We start with a nanobody that sits against a largely helical face of its target, a PaREP1/PaREP8 domain-containing protein from Thermoprotei. Every structure and binding effect here comes from computation, and none has been measured.

The target: MVWKLVEEKPLDEADEANLRELAWATGWSVDDVVDDLRNGWGDPLGRVDRYREMFERYYREALELVDRDARQAAEKLWGAVTALVKLHASLKRVFFAWWDHGKLYNYVTHNVEEEHRELFYHLLMTGRELHRYFYEGDLDRDTFINFWNKAVKLLEEAKEVVYRLSAKAVQKE

The starting nanobody: QVQLQESGGGLVQAGGSLRLSCAASGSTLSDYLVTWYRQAPGKQREWVATMLDDGTKIYASSVEGRFTLSRDNAKNTVYLQMNSLKPEDTAVYYCNLDGGRDYYWGQGTQVTVSS

Predicted structure:
Amino acid sequence: MVWKLVEEKPLDEADEANLRELAWATGWSVDDVVDDLRNGWGDPLGRVDRYREMFERYYREALELVDRDARQAAEKLWGAVTALVKLHASLKRVFFAWWDHGKLYNYVTHNVEEEHRELFYHLLMTGRELHRYFYEGDLDRDTFINFWNKAVKLLEEAKEVVYRLSAKAVQKE
Amino acid sequence: QVQLQESGGGLVQAGGSLRLSCAASGSTLSDYLVTWYRQAPGKQREWVATMLDDGTKIYASSVEGRFTLSRDNAKNTVYLQMNSLKPEDTAVYYCNLDGGRDYYWGQGTQVTVSS
Repeated sequence: MVWKLVEEKPLDEADEANLRELAWATGWSVDDVVDDLRNGWGDPLGRVDRYREMFERYYREALELVDRDARQAAEKLWGAVTALVKLHASLKRVFFAWWDHGKLYNYVTHNVEEEHRELFYHLLMTGRELHRYFYEGDLDRDTFINFWNKAVKLLEEAKEVVYRLSAKAVQKE
Repeated sequence: QVQLQESGGGLVQAGGSLRLSCAASGSTLSDYLVTWYRQAPGKQREWVATMLDDGTKIYASSVEGRFTLSRDNAKNTVYLQMNSLKPEDTAVYYCNLDGGRDYYWGQGTQVTVSS
């Protein structure tokens, strides 16, 4: 699949199924998944601006949707969470090539500073519950809002951690 | 069909110990992230501990050093050993399996820690 995307060759049914699975796992559009598979081979620092743009776009879209389409807002927030983890990885110059749900926690364990690990574990776990809500629709409105508010608070805290790392990377020449 | 059976809850005095079990049938536990959550009355569900698919164990800071995960592959069971229990550990404890699209919850087991 990846070599076909880099060389712009036709995808077969198995390739398209794999794209849908990656889009599901990440919470990203297929176009964003394709872009990442095509362009994610080089220096991870070269992807910083793209992942920041993706994080900010998904987060903004989630906030715009929460009052009128809570399930879609939950999925957009998950996409923002996963984009923020990719942004962190790119700033640390770590290749993070696949979206196994367990690999997100492994990434945090090995690459996030100890003082911030619990924040990121909570962010991932809360984001996963909202991701499941997108498919299951199983929360009443008050319960959804409580999870949503917690997720947004955690995401803002994690954003500050990642953006401080970004500021340090720019200063380092 | 994956089924989870939680057990080991009960009433215990502060400082005491309990061991919770999460036994699965219809699937192999080592293929999943296995997470314990807890929910106290009137509060949101709270993460306690997770066993990653590679066997790495991660804990919330509120329980680290007191709670221990272990797995018995022959019995297809994950255990949560809870030591030095405090009244604030009182909650319903839930086992969760996360295999990606496969996402299963147990029914919960009550843990009550008296002062």

Residues are numbered sequentially along each chain, with no antibody scheme. All three binding loops reach the target. Leu33 in CDR1 and Leu52 in CDR2 meet the target's Tyr105, while Ile58 in CDR2 rests on its Tyr121. In CDR3, Asp98 and Arg101 form salt bridges with the target's Arg128 and Glu21, respectively. The framework joins in too, with Trp47 lying across the target's Tyr121, His122 and Met125.

Each round mutates the best design so far, which we call the reference, and is judged against it.

## Round 1: position 103

Aspartate in place of Tyr103, in CDR3, is predicted to weaken binding. The tyrosine leans on the target's Arg132, and aspartate keeps that contact while adding a salt bridge. The binder's Arg45 also pairs with the target's Glu129. Apparently these charge pairs do not repay the loss of the ring, so tyrosine stays.

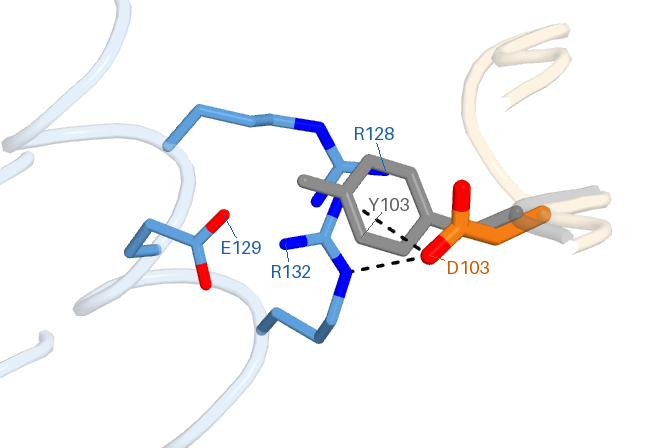
Aspartate (orange) in place of Tyr103 (gray), with the target's Arg128, Glu129 and Arg132 in blue. Here and below, any dashes link polar atoms that lie close in one sampled model; the text follows the consensus of the predictions, so the two can differ.

## Round 2: position 58

With aspartate in place of Ile58, in CDR2, the design ranks far lower. Isoleucine offers a nonpolar surface to the target's Tyr121, and a charge may be costly to bury in these surroundings. The variant cannot be placed reliably, however, so we have no new contacts to inspect.

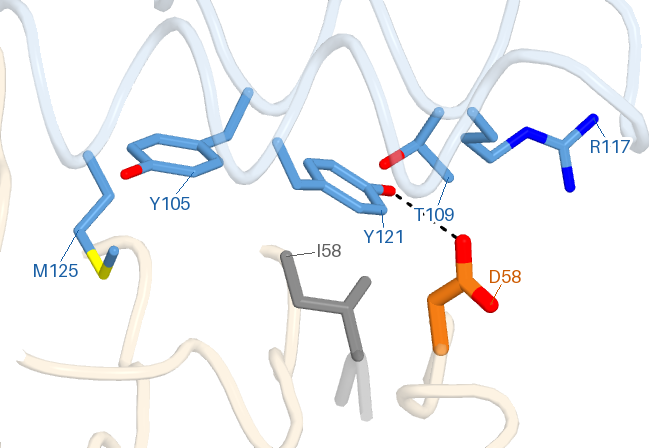
Aspartate in place of Ile58, near the target's Arg117 and Tyr121.

## Round 3: positions 50 and 58

Now take leucine in place of Thr50 together with aspartate in place of Ile58, both in CDR2. The modelled interaction gets stronger. Threonine only grazes the target's Met125, whereas leucine settles against its Tyr121. Asp58 touches that same tyrosine and hydrogen-bonds to it. The whole nanobody shifts, and its Tyr37 takes over from Trp47 against the target's Met125.

So the same aspartate fares very differently with Leu50 present. Plausibly, leucine supplies nonpolar packing that lets the hydrogen bond form. Both mutations enter the reference.

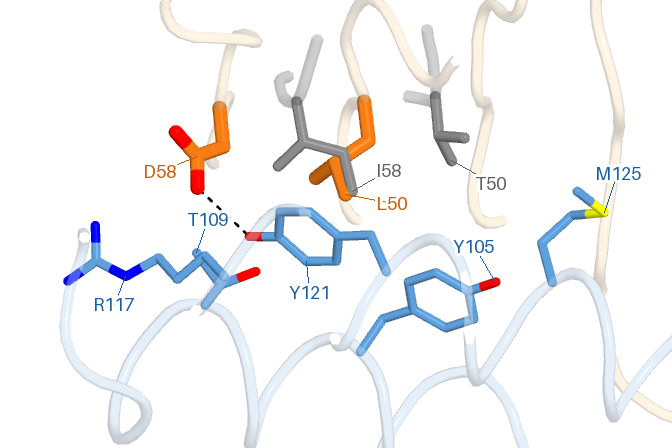
Leucine in place of Thr50 and aspartate in place of Ile58, with the target's Tyr105, Tyr121 and Met125.

## Round 4: position 103

On this new reference, aspartate in place of Tyr103 is expected to hurt. The tyrosine now lies along the target's Arg128, Glu129 and Arg132, with a hydrogen bond to Glu129. Aspartate offers only a salt bridge to Arg132, and the binder's nearby Trp105 loses the target's Met125 and Glu129. A short side chain seems unable to cover this patch.

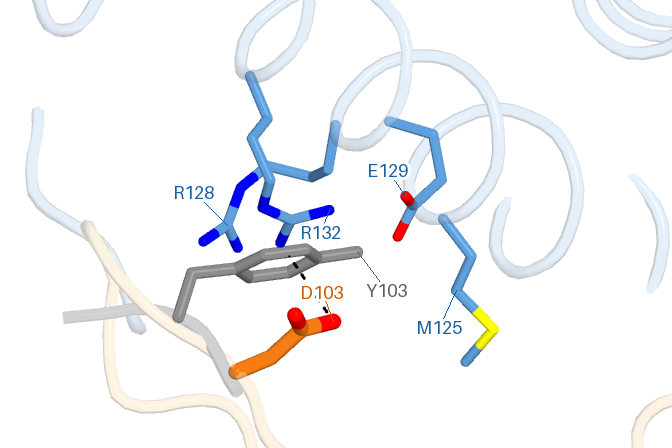
Aspartate in place of Tyr103, beside the target's Met125, Arg128, Glu129 and Arg132.

## Round 5: positions 57 and 98

Next come leucine in place of Lys57, in CDR2, and leucine in place of Asp98, in CDR3. Predicted affinity falls sharply. In the reference, Lys57 has no lasting contact with the target, while Asp98 pairs with the target's Arg128. Losing that salt bridge is a possible cause, but the variant has no dependable placement, and this round cannot separate the two mutations.

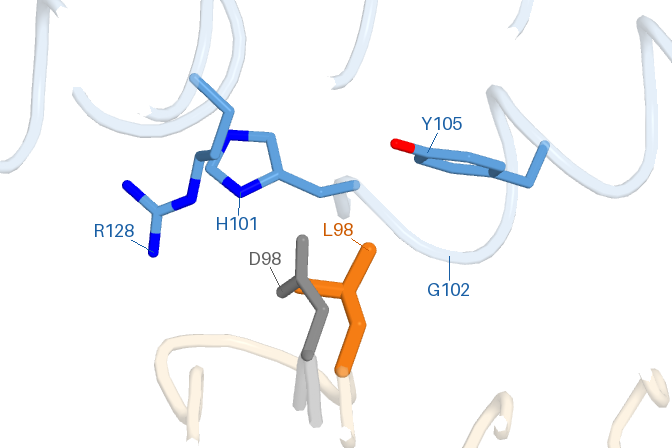
Leucine in place of Asp98, with the target's His101, Gly102, Tyr105 and Arg128.

## Round 6: position 103

Tryptophan in place of Tyr103 ranks lower. The larger ring still lies against the target's Arg128 and Arg132, but it gives up both the packing and the hydrogen bond with Glu129. That suggests an aromatic ring is only part of the requirement, and that tyrosine's shape and hydroxyl matter too.

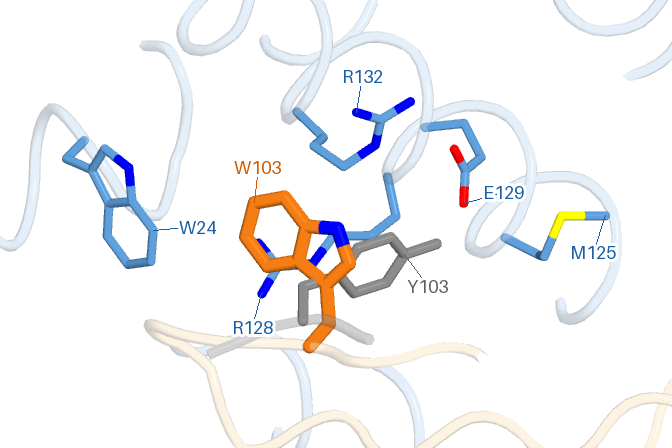
Tryptophan in place of Tyr103, facing the target's Arg128, Glu129 and Arg132.

## Round 7: positions 50 and 102

With isoleucine in place of Leu50 and serine in place of Asp102, the modelled interaction gets much weaker. Isoleucine, which branches closer to the backbone, meets the target's Tyr105 instead of Tyr121. In CDR3, Asp102 has no regular partner, and serine merely brushes the target's Arg128. The binder's Asp98 gains a hydrogen bond to the target's His101, while its Trp105 leaves the target's Met125. Lost packing on Tyr121 may be the cost, though either mutation could be responsible.

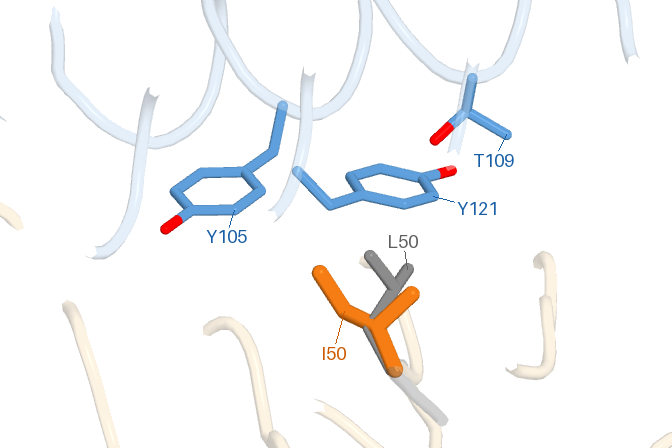
Isoleucine in place of Leu50, with the target's Tyr105, Thr109 and Tyr121.

## Round 8: position 52

Threonine in place of Leu52, in CDR2, is predicted to weaken binding. Leucine spans Tyr105, Asn106 and Thr109 along a target helix. Threonine gains a hydrogen bond to Asn106 but reaches neither of the others, and some framework contacts drop away. Here, nonpolar coverage appears to be worth more than the added polar bond.

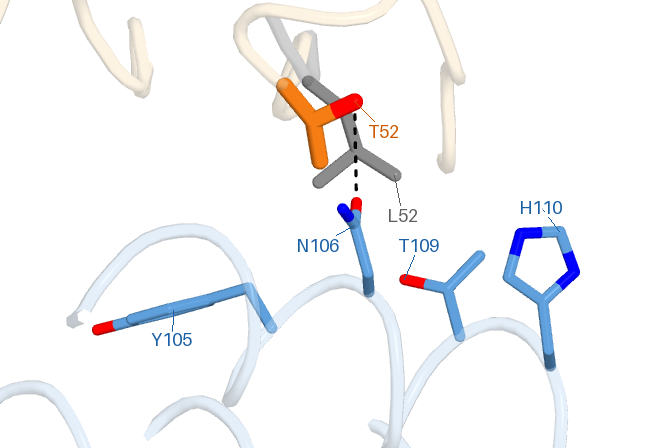
Threonine in place of Leu52, alongside the target's Tyr105, Asn106 and Thr109.

## Round 9: position 101

Put threonine in place of Arg101, in CDR3, and predicted affinity falls steeply. Arginine forms a salt bridge with the target's Glu21 and lies against its Trp24, a natural setting for a long, positive side chain. Threonine hardly reaches Trp24 and has no charge to offer Glu21, which probably explains the drop.

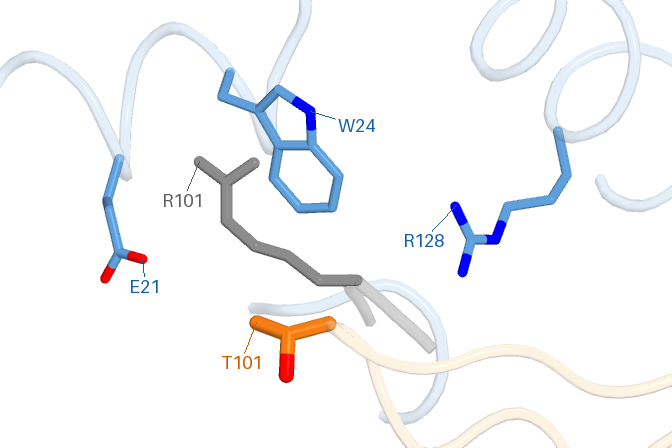
Threonine in place of Arg101, with the target's Glu21 and Trp24.

## Round 10: position 57

Leucine in place of Lys57, this time alone, ranks higher. Neither side chain keeps up a contact with the target, so the contacts do not explain the gain. The result does point suspicion for round 5 toward the mutation at position 98. Leu57 joins the reference.

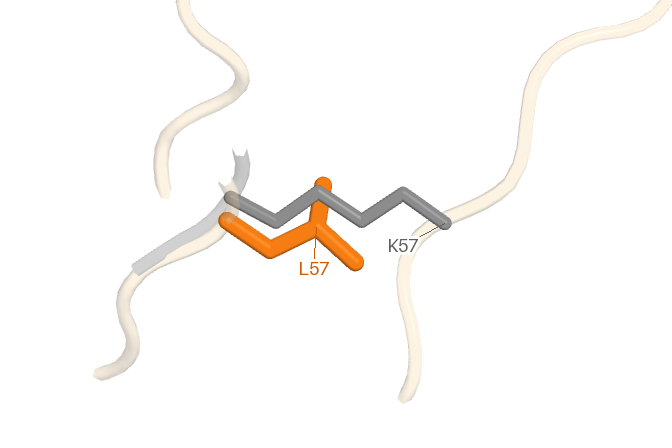
Leucine in place of Lys57, with no target residue near enough to be drawn.

## Round 11: positions 33 and 101

Lysine in place of Leu33, combined with histidine in place of Arg101, is expected to hurt badly. The first puts a charge where CDR1 rests on the target's Tyr105. The second puts a shorter, mostly neutral side chain where arginine engages the target's Glu21 and Trp24. Either could do harm, and we cannot say with confidence how this variant sits.

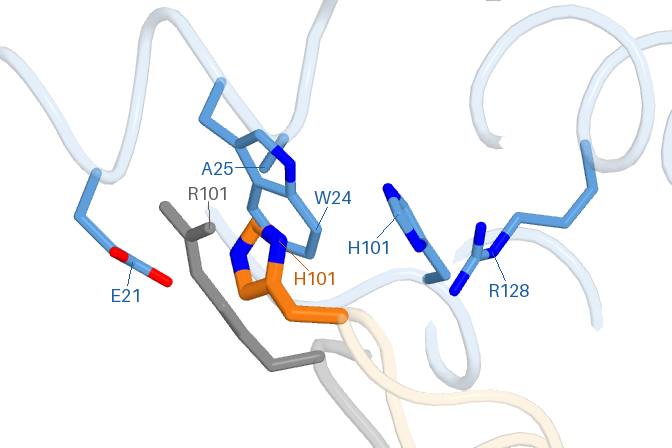
Histidine in place of Arg101, with the variant laid onto the earlier design's pose near the target's Glu21 and Trp24.

## Round 12: position 99

Lysine in place of Gly99, in CDR3, is predicted to strengthen binding. Glycine has no consistent target contact, and lysine only skims Asp100 in a target loop. Elsewhere, the binder's Asp53 gains a salt bridge with the target's Lys103. The benefit may come from a positive charge near an acidic residue, or it may be indirect. We carry Lys99 forward.

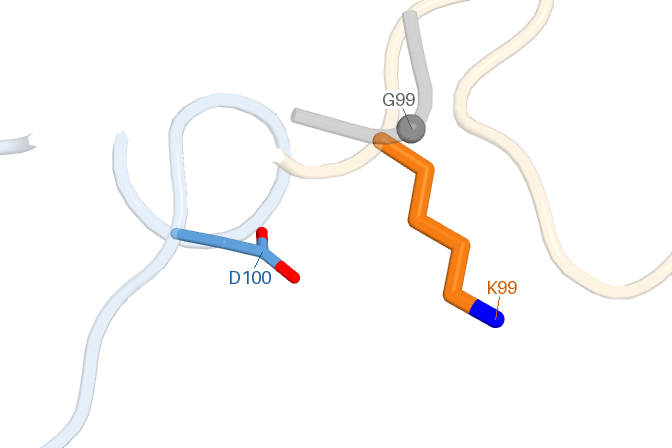
Lysine in place of Gly99, near the target's Asp100.

## Round 13: position 98

With leucine in place of Asp98 as the only mutation, the modelled interaction gets weaker. In this reference, aspartate rests against the target's His101, and leucine extends that contact to Gly102 and Tyr105. Meanwhile, the binder's Arg45 loses a backbone hydrogen bond with the target's Lys150. The wider contact does not pay, perhaps because a negative charge better suits the neighbourhood of the target's Arg128.

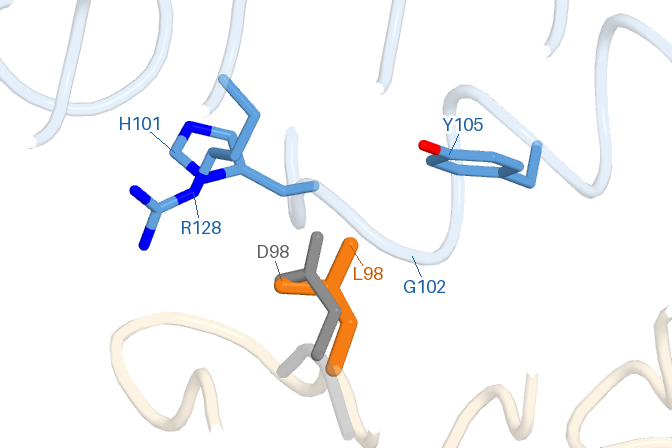
Leucine in place of Asp98, among the target's His101, Gly102, Tyr105 and Arg128.

## Round 14: position 58

Valine in place of Asp58 ranks far lower. It still touches the target's Tyr121 but cannot hydrogen-bond to it. The binder's Trp47 and Leu50 gain some packing, yet backbone hydrogen bonds to the target's His122 and Lys150 disappear, as does Leu52's contact with the target's Thr109. With Leu50 present, aspartate's hydrogen bond may help keep the wider interface aligned.

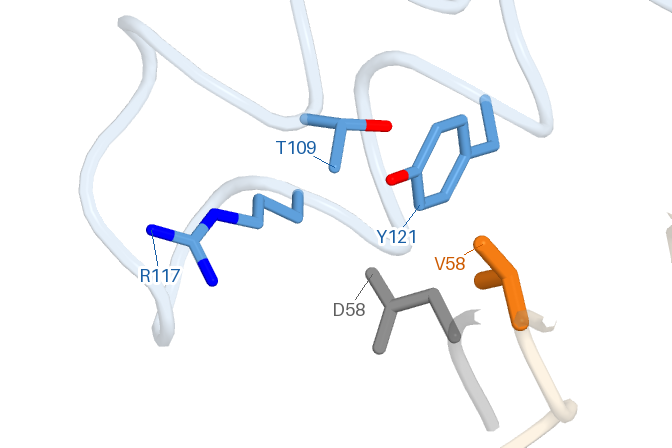
Valine in place of Asp58, with the target's Thr109, Arg117 and Tyr121.

## Round 15: position 103

We return to aspartate in place of Tyr103, and predicted affinity falls a long way. This time its salt bridge is to the target's Arg128. Tyrosine's broad packing and its hydrogen bond to the target's Glu129 are gone, and the binder's Trp105 again lets go of the target's Met125 and Glu129. On every background tried, a charge pair seems a poor exchange for this ring.

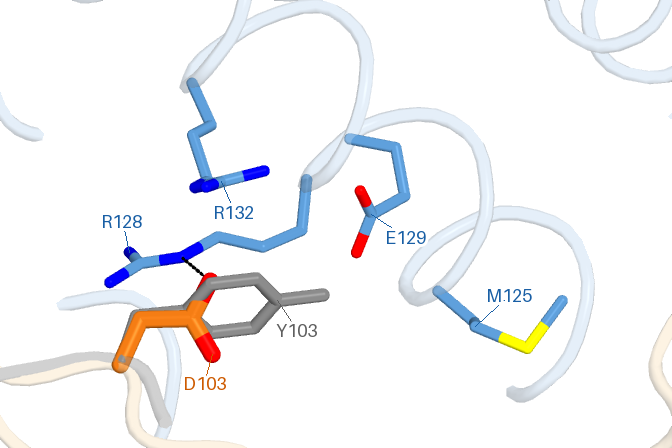
Aspartate in place of Tyr103, near the target's Met125, Arg128, Glu129 and Arg132.

## Round 16: position 58

Tyrosine in place of Asp58 is predicted to weaken binding greatly. Aspartate makes a compact, hydrogen-bonded contact with the target's Tyr121, and a bulky ring may not fit there. That remains a guess, since no trustworthy arrangement emerges for this variant.

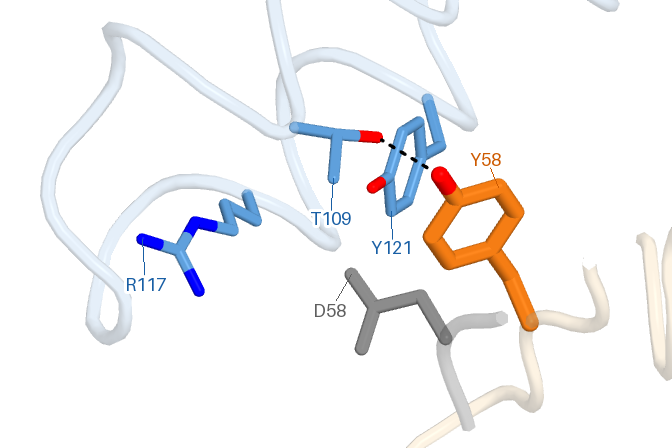
Tyrosine in place of Asp58, with the target's Thr109, Arg117 and Tyr121.

## Round 17: position 101

With tyrosine in place of Arg101, the design ranks lower. The ring lies against the target's Glu21 and Trp24, but the salt bridge is lost, along with the backbone hydrogen bond between the binder's Arg45 and the target's Lys150. The setback is milder than threonine's on an earlier reference, which suggests that reach and charge both contribute.

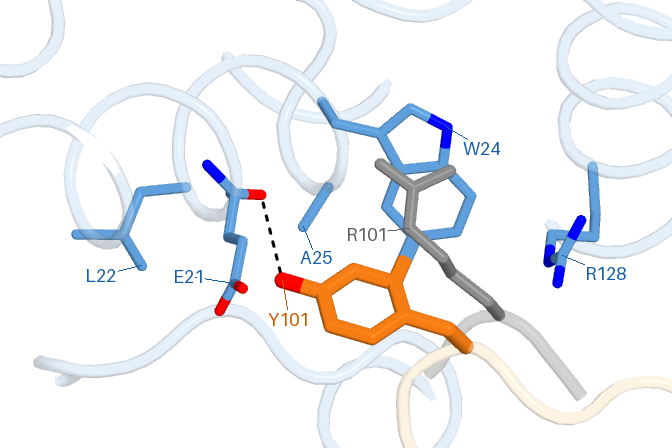
Tyrosine in place of Arg101, beside the target's Glu21 and Trp24.

## What this target wants

The best design overall comes from round 12, and carries leucine in place of Thr50, leucine in place of Lys57, aspartate in place of Ile58 and lysine in place of Gly99. It ranks far higher than the start, and its interface is predicted with confidence.

The final nanobody: QVQLQESGGGLVQAGGSLRLSCAASGSTLSDYLVTWYRQAPGKQREWVALMLDDGTLDYASSVEGRFTLSRDNAKNTVYLQMNSLKPEDTAVYYCNLDKGRDYYWGQGTQVTVSS

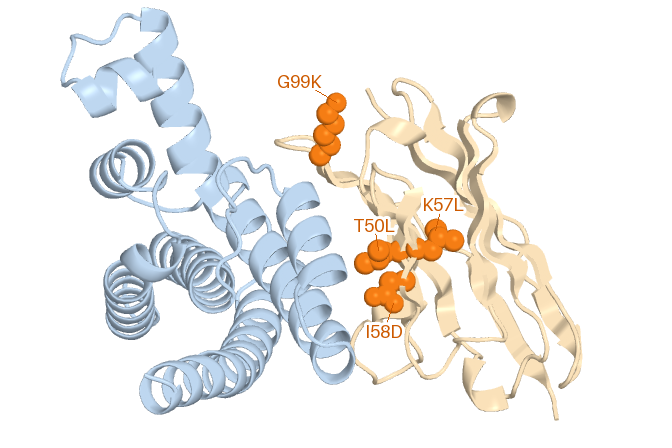
The whole final complex, with the target in pale blue, the binder in pale orange and the side chains that differ from the start as orange spheres.

Along the target's helices, the predictions favor leucine at binder position 52, covering the target's Tyr105, Asn106 and Thr109. At the target's Tyr121, they favor the binder's Leu50 and Asp58 together, one nonpolar and the other small and hydrogen-bonding. The binder's Leu33, Trp47 and Trp105 add packing, though none is tested on its own.

In CDR3, they favor aspartate over leucine at 98, a long, positive arginine at 101 for the target's Glu21 and Trp24, and tyrosine at 103 for its Arg128, Glu129 and Arg132. The binder's Leu57 and Lys99 are also expected to help, despite little or no direct contact.

The predictions argue against aspartate at 58 while threonine remains at 50, and against valine or tyrosine at 58 once Leu50 is there. They also disfavor giving up the charge at 101, or trading a broadly packed side chain at 52 or 103 for a short polar one, even when that brings a new hydrogen bond or salt bridge.